Side-chain recognition between a minibinder and an Actinoplanes DNA ligase

The target is an ATP-dependent DNA ligase from Actinoplanes, possibly a single domain of the enzyme. Ligases of this class seal breaks in the DNA backbone.

The target sequence is: MNEPPAVTEPAFVLHDHRKPRPHFDLRLEQDGVLRSWALPRGLPTDPARNRLAIAVPDHALDHLTYTDEHKFIADIGWWQPEDSNDRRLLFTLHGRGPARRYALIHTGGTSWLAHLTKDQPAA

The starting binder, of 82 residues, is: QSPAELGKAALRSVFKPFTEKSPRAKELANQMAKAIENADKKELIRVFKKFWKTIENMPGFNADLVEQRLEYALLQVEKMNQ

The two are predicted to dock like this:
């Protein structure tokens, strides 16, 4: 069978920053840039406990694979947006492990909450 | 945005529900903003402890999220001090 046409999904990366203080950055490819949030404690692991996400300036796409002695890739792959509006992004991350579905919920200014949904793909 | 402005933004959403209802919380939030502007980590932590005590029994207090906002403010102050 000849290869079907490739569908290029938008990329994501979760960067693990070690200095000056440990934190994570989630970056989602959208509209030719990496839309980015700083996450002091990373993505949530419990649907009952949201985590802080702070919107930060967009990064250029070449930042997707950037690493250095203090910045590592904790996860990388593609993301699938779902129903979203100005206050809420609903999406699934397809990284190195099982796919995980999240919401980013805008709470004001640069402040967002990251939420792990109760319903998860391929449960 | 500068590290100082990012640090103050991290505290802003926690500030508003409490500072609208408590002049003491508002004054302490202003002192935290000043500590961030001065890159003064020790003062930020000192005032944060007072702020916590002022708001911990108020409706809407969420310890985990308030701590995470401090952690982000500390990140920005530490970047300023590099």
């Amino acid at each position: 069978m000849n290869e079907p046409p490739a569908v290029t999904e938008p990329a994501f990366v979760l960067h693990d920053h070690r200095k000056p203080r440990p934190h994570f950055d989630l970056r989602l490819e959208q509209d030719g840039v990496l839309r980015s949030w700083a996450l002091p404690r990373g993505l949530p692991t419990d649907p009952a406990r949201n985590r802080l996400a702070i919107a930060v300036p967009d990064h250029a796409l070449d930042h997707l694979t950037y690493t250095d002695e203090h910045k590592f890739i904790a996860d990388i792959g593609w993301w699938q947006p779902e129903d979203s509006n100005d206050r809420r992004l609903l999406f699934t991350l397809h990284g190195r492990g099982p796919a995980r579905r999240y919401a980013l919920i805008h709470t004001g200014g640069t402040s967002w909450l990251a939420h792990l949904t109760k319903d998860q793909p391929a449960a | 945005q500068s590290p100082a402005e990012l640090g103050k933004a991290a505290l802003r959403s926690v500030f508003k529900p409490f500072t609208e209802k408590s002049p003491r919380a508002k004054e302490l939030a202003n002192q935290m903003a000043k500590a961030i502007e001065n890159a003064d980590k020790k003062e930020l932590i000192r005032v944060f402890k007072k702020f916590w005590k002022t708001i911990e029994n108020m409706p809407g207090f969420n310890a985990d999220l308030v701590e995470q906002r401090l952690e982000y403010a500390l990140l920005q102050v530490e970047k300023m001090n590099q």

The target's site combines a nonpolar strand surface, formed by Ala38, Leu52, Ile54 and Leu113, with loops bearing Pro20, Pro40 and Thr110. Arg21, Arg41, Arg49 and Arg51 lend it positive charge. The binder lays its fourth helix across this surface, with its first helix near the Thr110 loop. All structures and binding outcomes here are computational estimates, and none has been measured. Each design makes substitutions in the parent sequence, the best binder up to that point, and is compared with it.

The first design makes Q68E. Binder Gln68, in the fourth helix, rests against target Arg41 and Leu52 and hydrogen-bonds to the Leu52 backbone. Under Q68E, predicted affinity falls sharply, and no reliable complex emerges. Glutamate has nearly the same shape as glutamine, but its charge may be costly to shield from water against Leu52, even with arginines nearby.

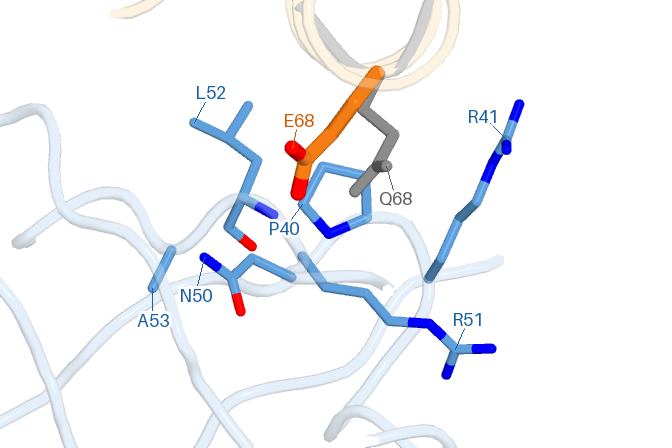
Q68E overlaid on the parent pose near target Arg41, Arg51 and Leu52, with the old side chain gray, the new one orange and target residues blue. Dashes in these pictures mark polar contacts in a single prediction; the description keeps to bonds found in a majority of the models.

The next design combines E67K, Y72F and L75E. Binder Glu67 forms a salt bridge with target Arg41, Tyr72 covers Ala38, Pro40 and Ile54, and Leu75 meets Pro20, Arg21 and His23. This form is predicted to perform far worse than the parent. Its placement is uncertain, but lysine facing arginine and a carboxylate replacing a packed leucine are both plausible liabilities.

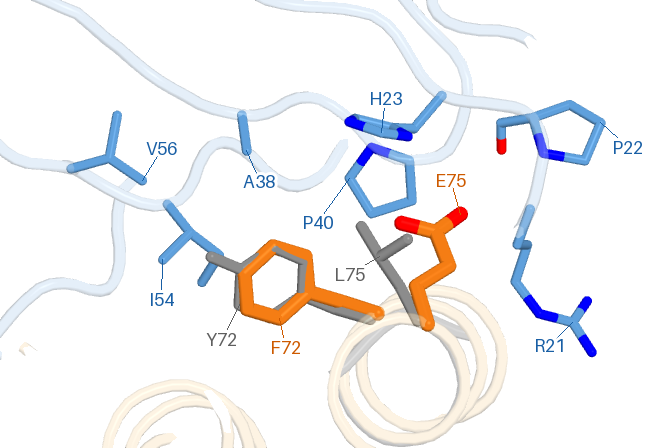
Y72F and L75E overlaid on the parent pose, with target His23, Ala38, Pro40 and Ile54.

A9E alters the first helix, where binder Ala9 grazes target Thr110. For the binder carrying it, predicted association is on par with the parent, which is retained. Glu9 gains a hydrogen bond to the Thr110 backbone, perhaps worth little where water can make the same bond.

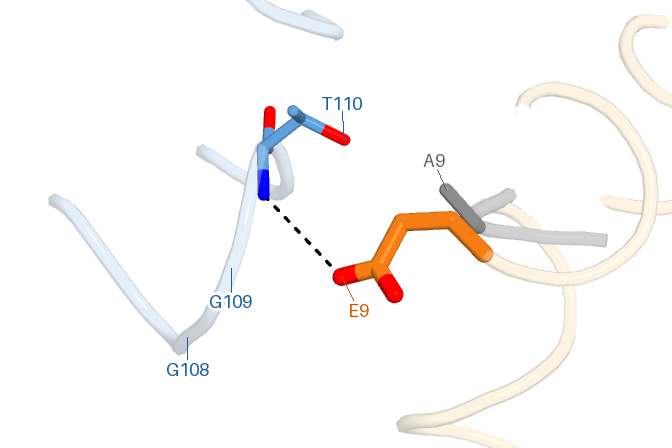
A9E beside target Gly108, Gly109 and Thr110.

N62D, D64E and Y72F are tried together. Binder Asn62 lies in a loop without lasting target contact, Asp64 only brushes target Arg41 and Arg49, and Tyr72 lies on the Ala38 and Ile54 patch. The combination is predicted to enhance affinity and becomes the parent. Glu64 forms a salt bridge with Arg49, Phe72 keeps Ala38 and Ile54 but leaves Pro40, and Asp62 remains free. Longer reach, a less polar ring or added negative charge could each contribute.

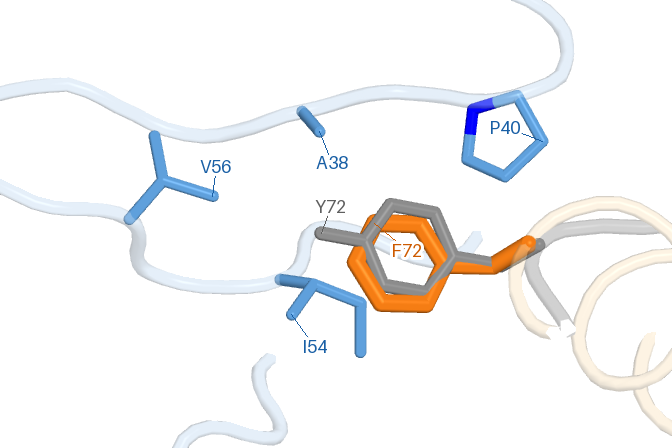
Y72F among target Ala38, Pro40, Ile54 and Val56.

E64L and E67R replace the binder glutamates paired with target Arg49 and Arg41, respectively. The variant's computed affinity is much lower than the parent's, and it has no dependable pose. Removing two salt bridges while bringing another arginine to a positive surface is the likely cause.

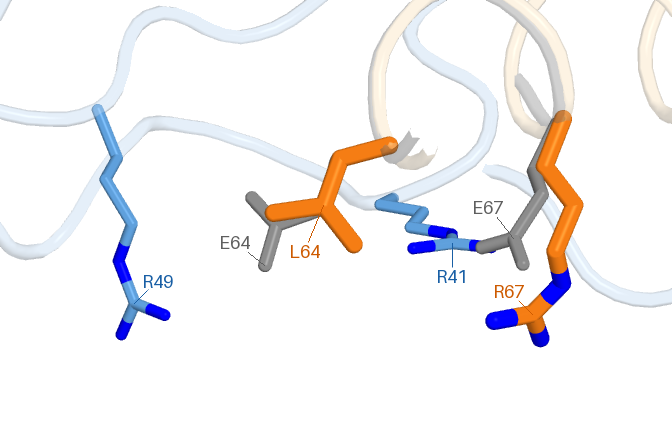
E64L and E67R overlaid on the parent pose, facing target Arg41 and Arg49.

Another design joins L6M, L65K and Q82M. Binder Leu6 lightly touches target Ala55 and Thr110, Leu65 sits against Arg51 and Leu113, and the terminal Gln82 meets Pro20. Under these substitutions, predicted affinity drops steeply, leaving the binding arrangement unresolved. Lys65 is a reasonable suspect, since it brings positive charge to a leucine and an arginine, but it is not tested alone.

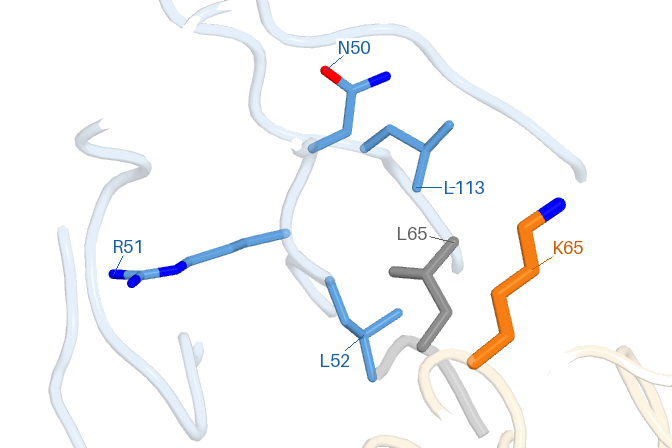
L65K near target Asn50, Arg51, Leu52 and Leu113.

L65M, L75Y and E78F all fall in the fourth helix. Binder Leu65 contacts target Arg51 and Leu113, while Leu75 and Glu78 press on Pro20 and Arg21, Glu78 also pairing with the arginine's charge. This form performs far worse than the parent in the prediction and finds no convincing fit. Two aromatic rings may crowd the Pro20 loop, and phenylalanine cannot replace the salt bridge.

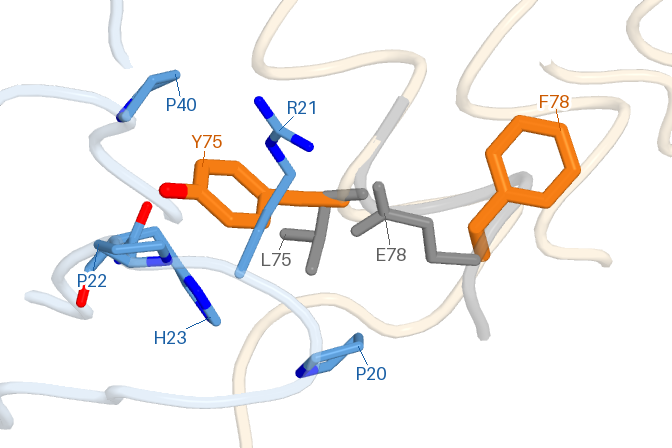
L75Y and E78F overlaid on the parent pose, beside target Pro20, Arg21 and His23.

E71N and E78D shorten the binder side chains that form salt bridges with target Arg41 and Arg21. With this pair, predicted association is strongly disfavored relative to the parent, and no trustworthy pose results. Aspartate keeps its charge whereas asparagine has none, so position 71 seems the likelier source of the loss.

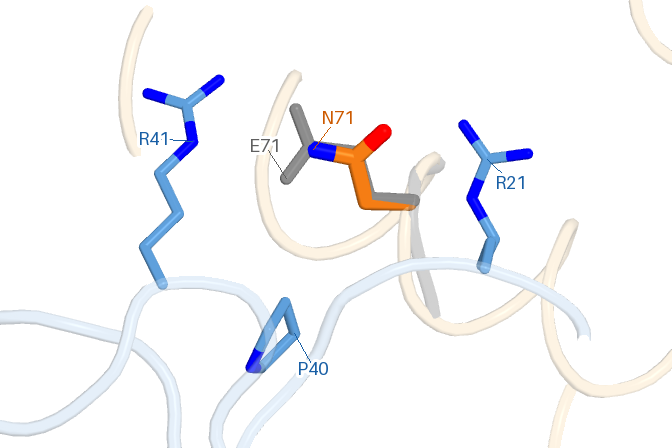
E71N overlaid on the parent pose, near target Arg21, Pro40 and Arg41.

L74Y and L75E replace neighboring binder leucines, the first lying along target Arg21 and the second against Pro20, Arg21 and His23. The change is predicted to reduce affinity greatly, with the complex poorly defined. Both designs containing Glu75 lose heavily, which suggests that this spot prefers nonpolar packing to an acid, although neither isolates it.

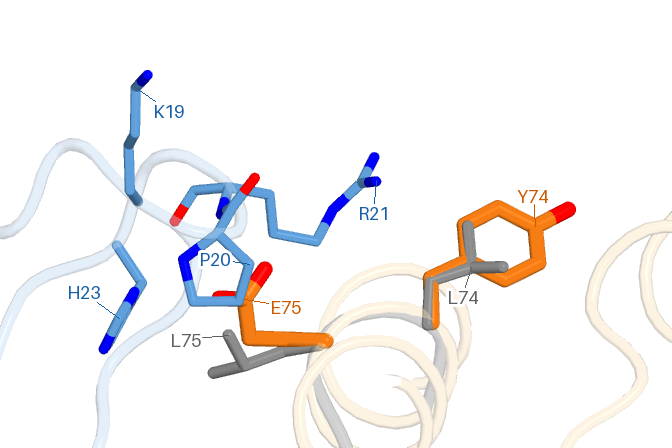
L74Y and L75E overlaid on the parent pose, with target Lys19, Pro20, Arg21 and His23.

A29V lies in the binder's second helix, where Ala29 makes no sustained contact with the target. The variant's predicted affinity is higher than the parent's, and it is carried forward. Val29 also stays clear of the target, but binder Val14 now meets target Ser111, Leu65 adds Leu52, and Arg69 loses its hydrogen bond to Ser111. The larger side chain may adjust how the helices sit together, though the contacts offer no direct explanation.

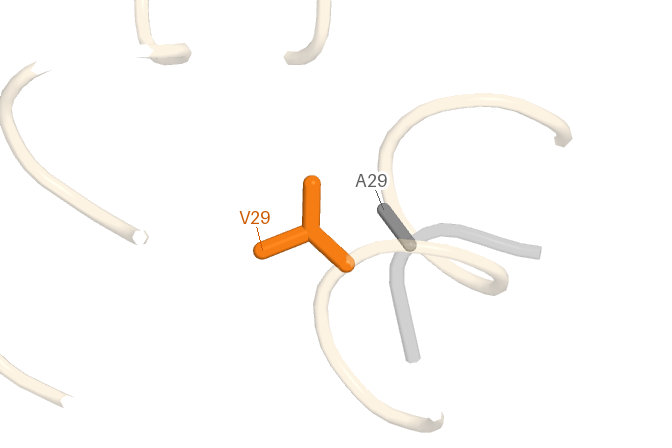
A29V, with no target residue close enough to be drawn.

E64D, Q68E and F72Y come next. Binder Glu64 pairs with target Arg49, Gln68 bonds to the Leu52 backbone, and Phe72 covers Ala38 and Ile54. Under the three, predicted affinity goes down markedly. Yet Asp64 bridges both Arg41 and Arg49, Glu68 keeps the backbone bond and adds a salt bridge to Arg51, and Tyr72 retains the ring's contacts. Binder Arg69 regains Ser111, while Ala10 loses Ile54. Given the result for Q68E alone, the cost of burying that charge may outweigh the extra ion pairs.

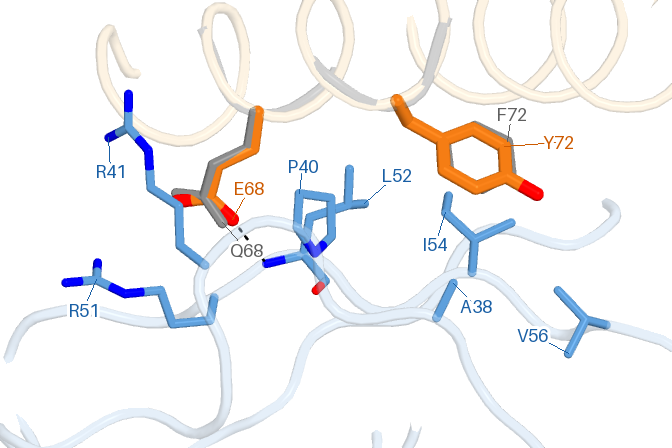
Q68E and F72Y with target Ala38, Arg41, Arg51, Leu52 and Ile54.

E67R is then paired with Q82M, altering the binder's salt bridge to target Arg41 and its terminal contact with Pro20. This form is expected to perform far worse than the parent. Met82 still lies on Pro20 and binder Ser13 gains a bond to the target Gly108 backbone, but Arg67 has almost no contact with Arg41. Every design with a positive residue at 67 has lost heavily, consistent with charge repulsion.

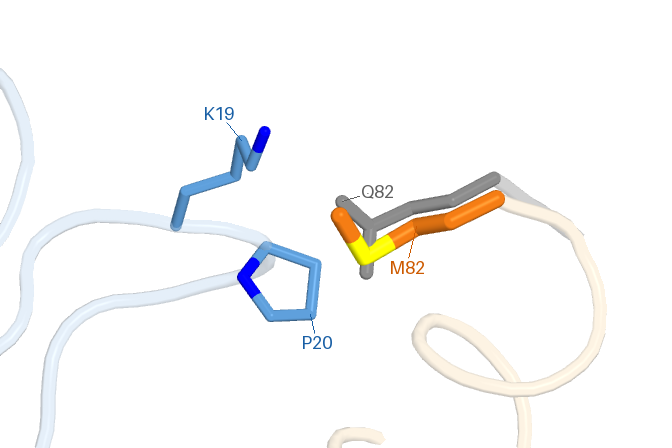
Q82M beside target Lys19 and Pro20.

V14A and K79P affect binder Val14, which touches target Ser111, and Lys79, which rests on Pro20. Association is predicted to be strongly disfavored relative to the parent. The binder shifts, Ala14 scarcely reaches Ser111, and Pro79 leaves the target. Binder Ala10, Leu65 and Gln82 lose target Ile54, Leu52 and Pro20, respectively, although Arg69 recovers its Ser111 bond. Proline probably disturbs the end of the helix, and alanine may leave a gap.

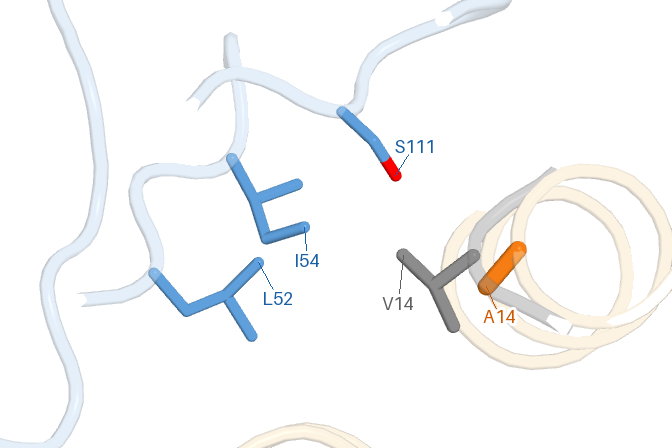
V14A near target Leu52, Ile54 and Ser111.

A9E returns alongside R69A. Binder Ala9 skims target Thr110, and Arg69 lies against Leu52. The pair is predicted to enhance affinity greatly and becomes the parent. Ala69 hardly touches Leu52, but Glu9 packs against Thr110, and binder Ser13 settles on Thr110 and Ser111, bonding to the Thr110 backbone. Val14 gives up Ser111. Removing a bulky cation may let the first helix seat more closely. The earlier neutrality of A9E points toward R69A, though that comparison involved a different parent.

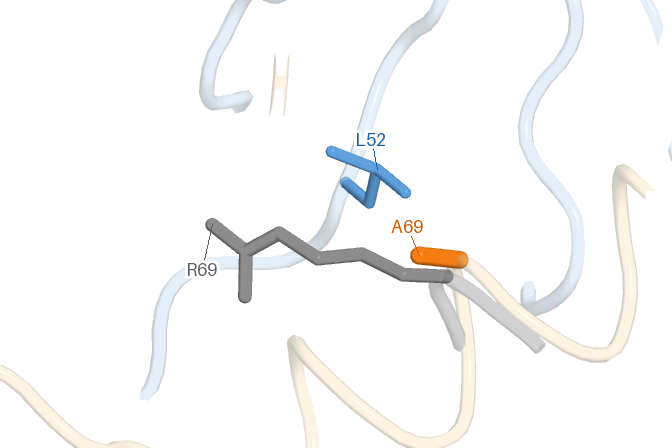
R69A beside target Leu52.

E64D by itself shortens the binder side chain paired with target Arg49. Its predicted affinity is about the same as that of the parent, which stays. Asp64 merely brushes Arg41 and Arg49, so this salt bridge appears dispensable, at least while the negative charge remains.

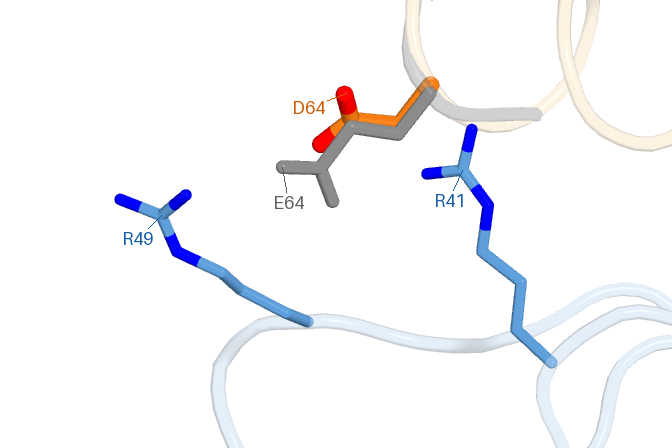
E64D near target Arg41 and Arg49.

V14Y, E71Y and F72T follow. In this parent, binder Val14 touches target Leu52, Glu71 pairs with Arg41, and Phe72 spans Ala38, Ile54 and Val56. Under these substitutions, predicted affinity goes down. Tyr14 keeps Leu52, and Tyr71 lies against Arg21, Pro22 and Pro40 with a hydrogen bond to the Pro22 backbone, but Thr72 makes only glancing contacts. The new interactions apparently fail to repay the lost salt bridge and aromatic cover.

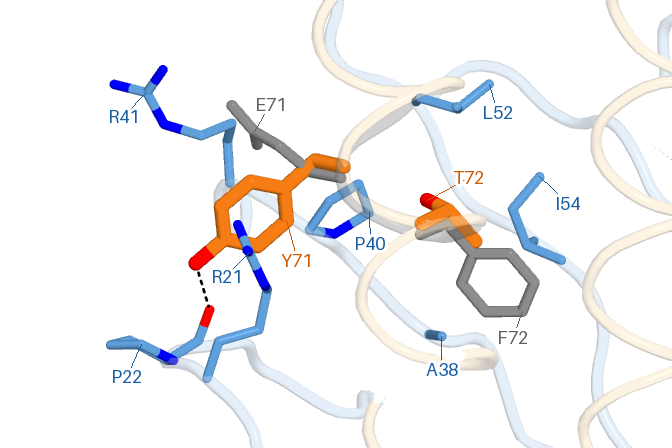
E71Y and F72T with target Arg21, Pro22, Ala38, Pro40, Arg41 and Ile54.

E67Q and E78D modify the binder glutamates paired with target Arg41 and Arg21. This form is predicted to perform on a par with the parent and is not adopted. Gln67 hydrogen-bonds to Arg41, and Asp78 preserves both packing and salt bridge, while binder Ser13 loses a hydrogen bond to target Thr110. Such tolerance suggests that E71N was the more damaging partner of E78D earlier.

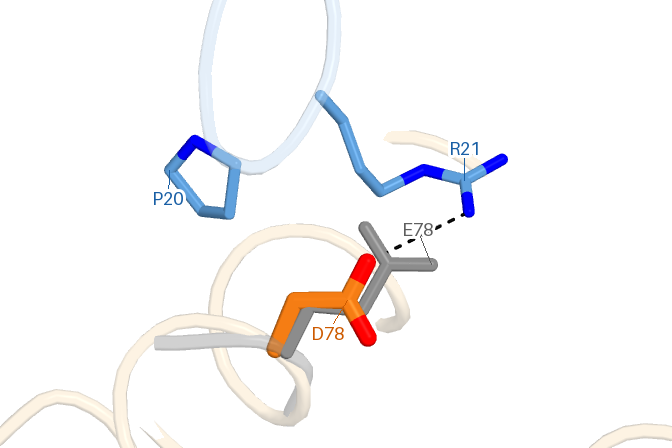
E78D beside target Pro20 and Arg21.

The best design carries A9E, A29V, N62D, D64E, R69A and Y72F. It is predicted to bind far better than the starting binder, through a confidently modelled interface.

Its sequence is: QSPAELGKEALRSVFKPFTEKSPRAKELVNQMAKAIENADKKELIRVFKKFWKTIENMPGFDAELVEQALEFALLQVEKMNQ

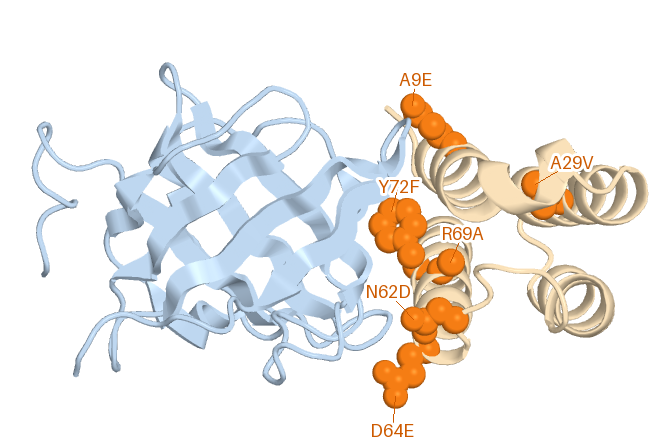
The final complex, with the target pale blue, the binder pale orange and side chains that differ from the start as orange spheres.

The predictions favor a fourth helix with a nonpolar face flanked by acids. Binder Leu65 covers target Leu52 and Leu113, Phe72 covers Ala38, Ile54 and Val56, and Leu74 and Leu75 lie along the Arg21 loop. Neutral Gln68, bonded to the Leu52 backbone, is clearly preferred to glutamate. Among the binder's acids, Glu71 facing target Arg41 appears the most worth keeping, while positions 64 and 78 accept aspartate and 67 accepts glutamine. Alanine at 69, together with Glu9, is favored and accompanies close contact between binder Ser13 and the target Thr110 loop. Valine at 29 helps from outside the interface.

The predictions disfavor designs with positive charge at binder positions 65 or 67, an acid at 68 or 75, aromatic rings at 74, 75 or 78, a small polar residue at 72, or proline at 79. Apart from Q68E, these warnings rest on combined substitutions, so the share of each remains an inference.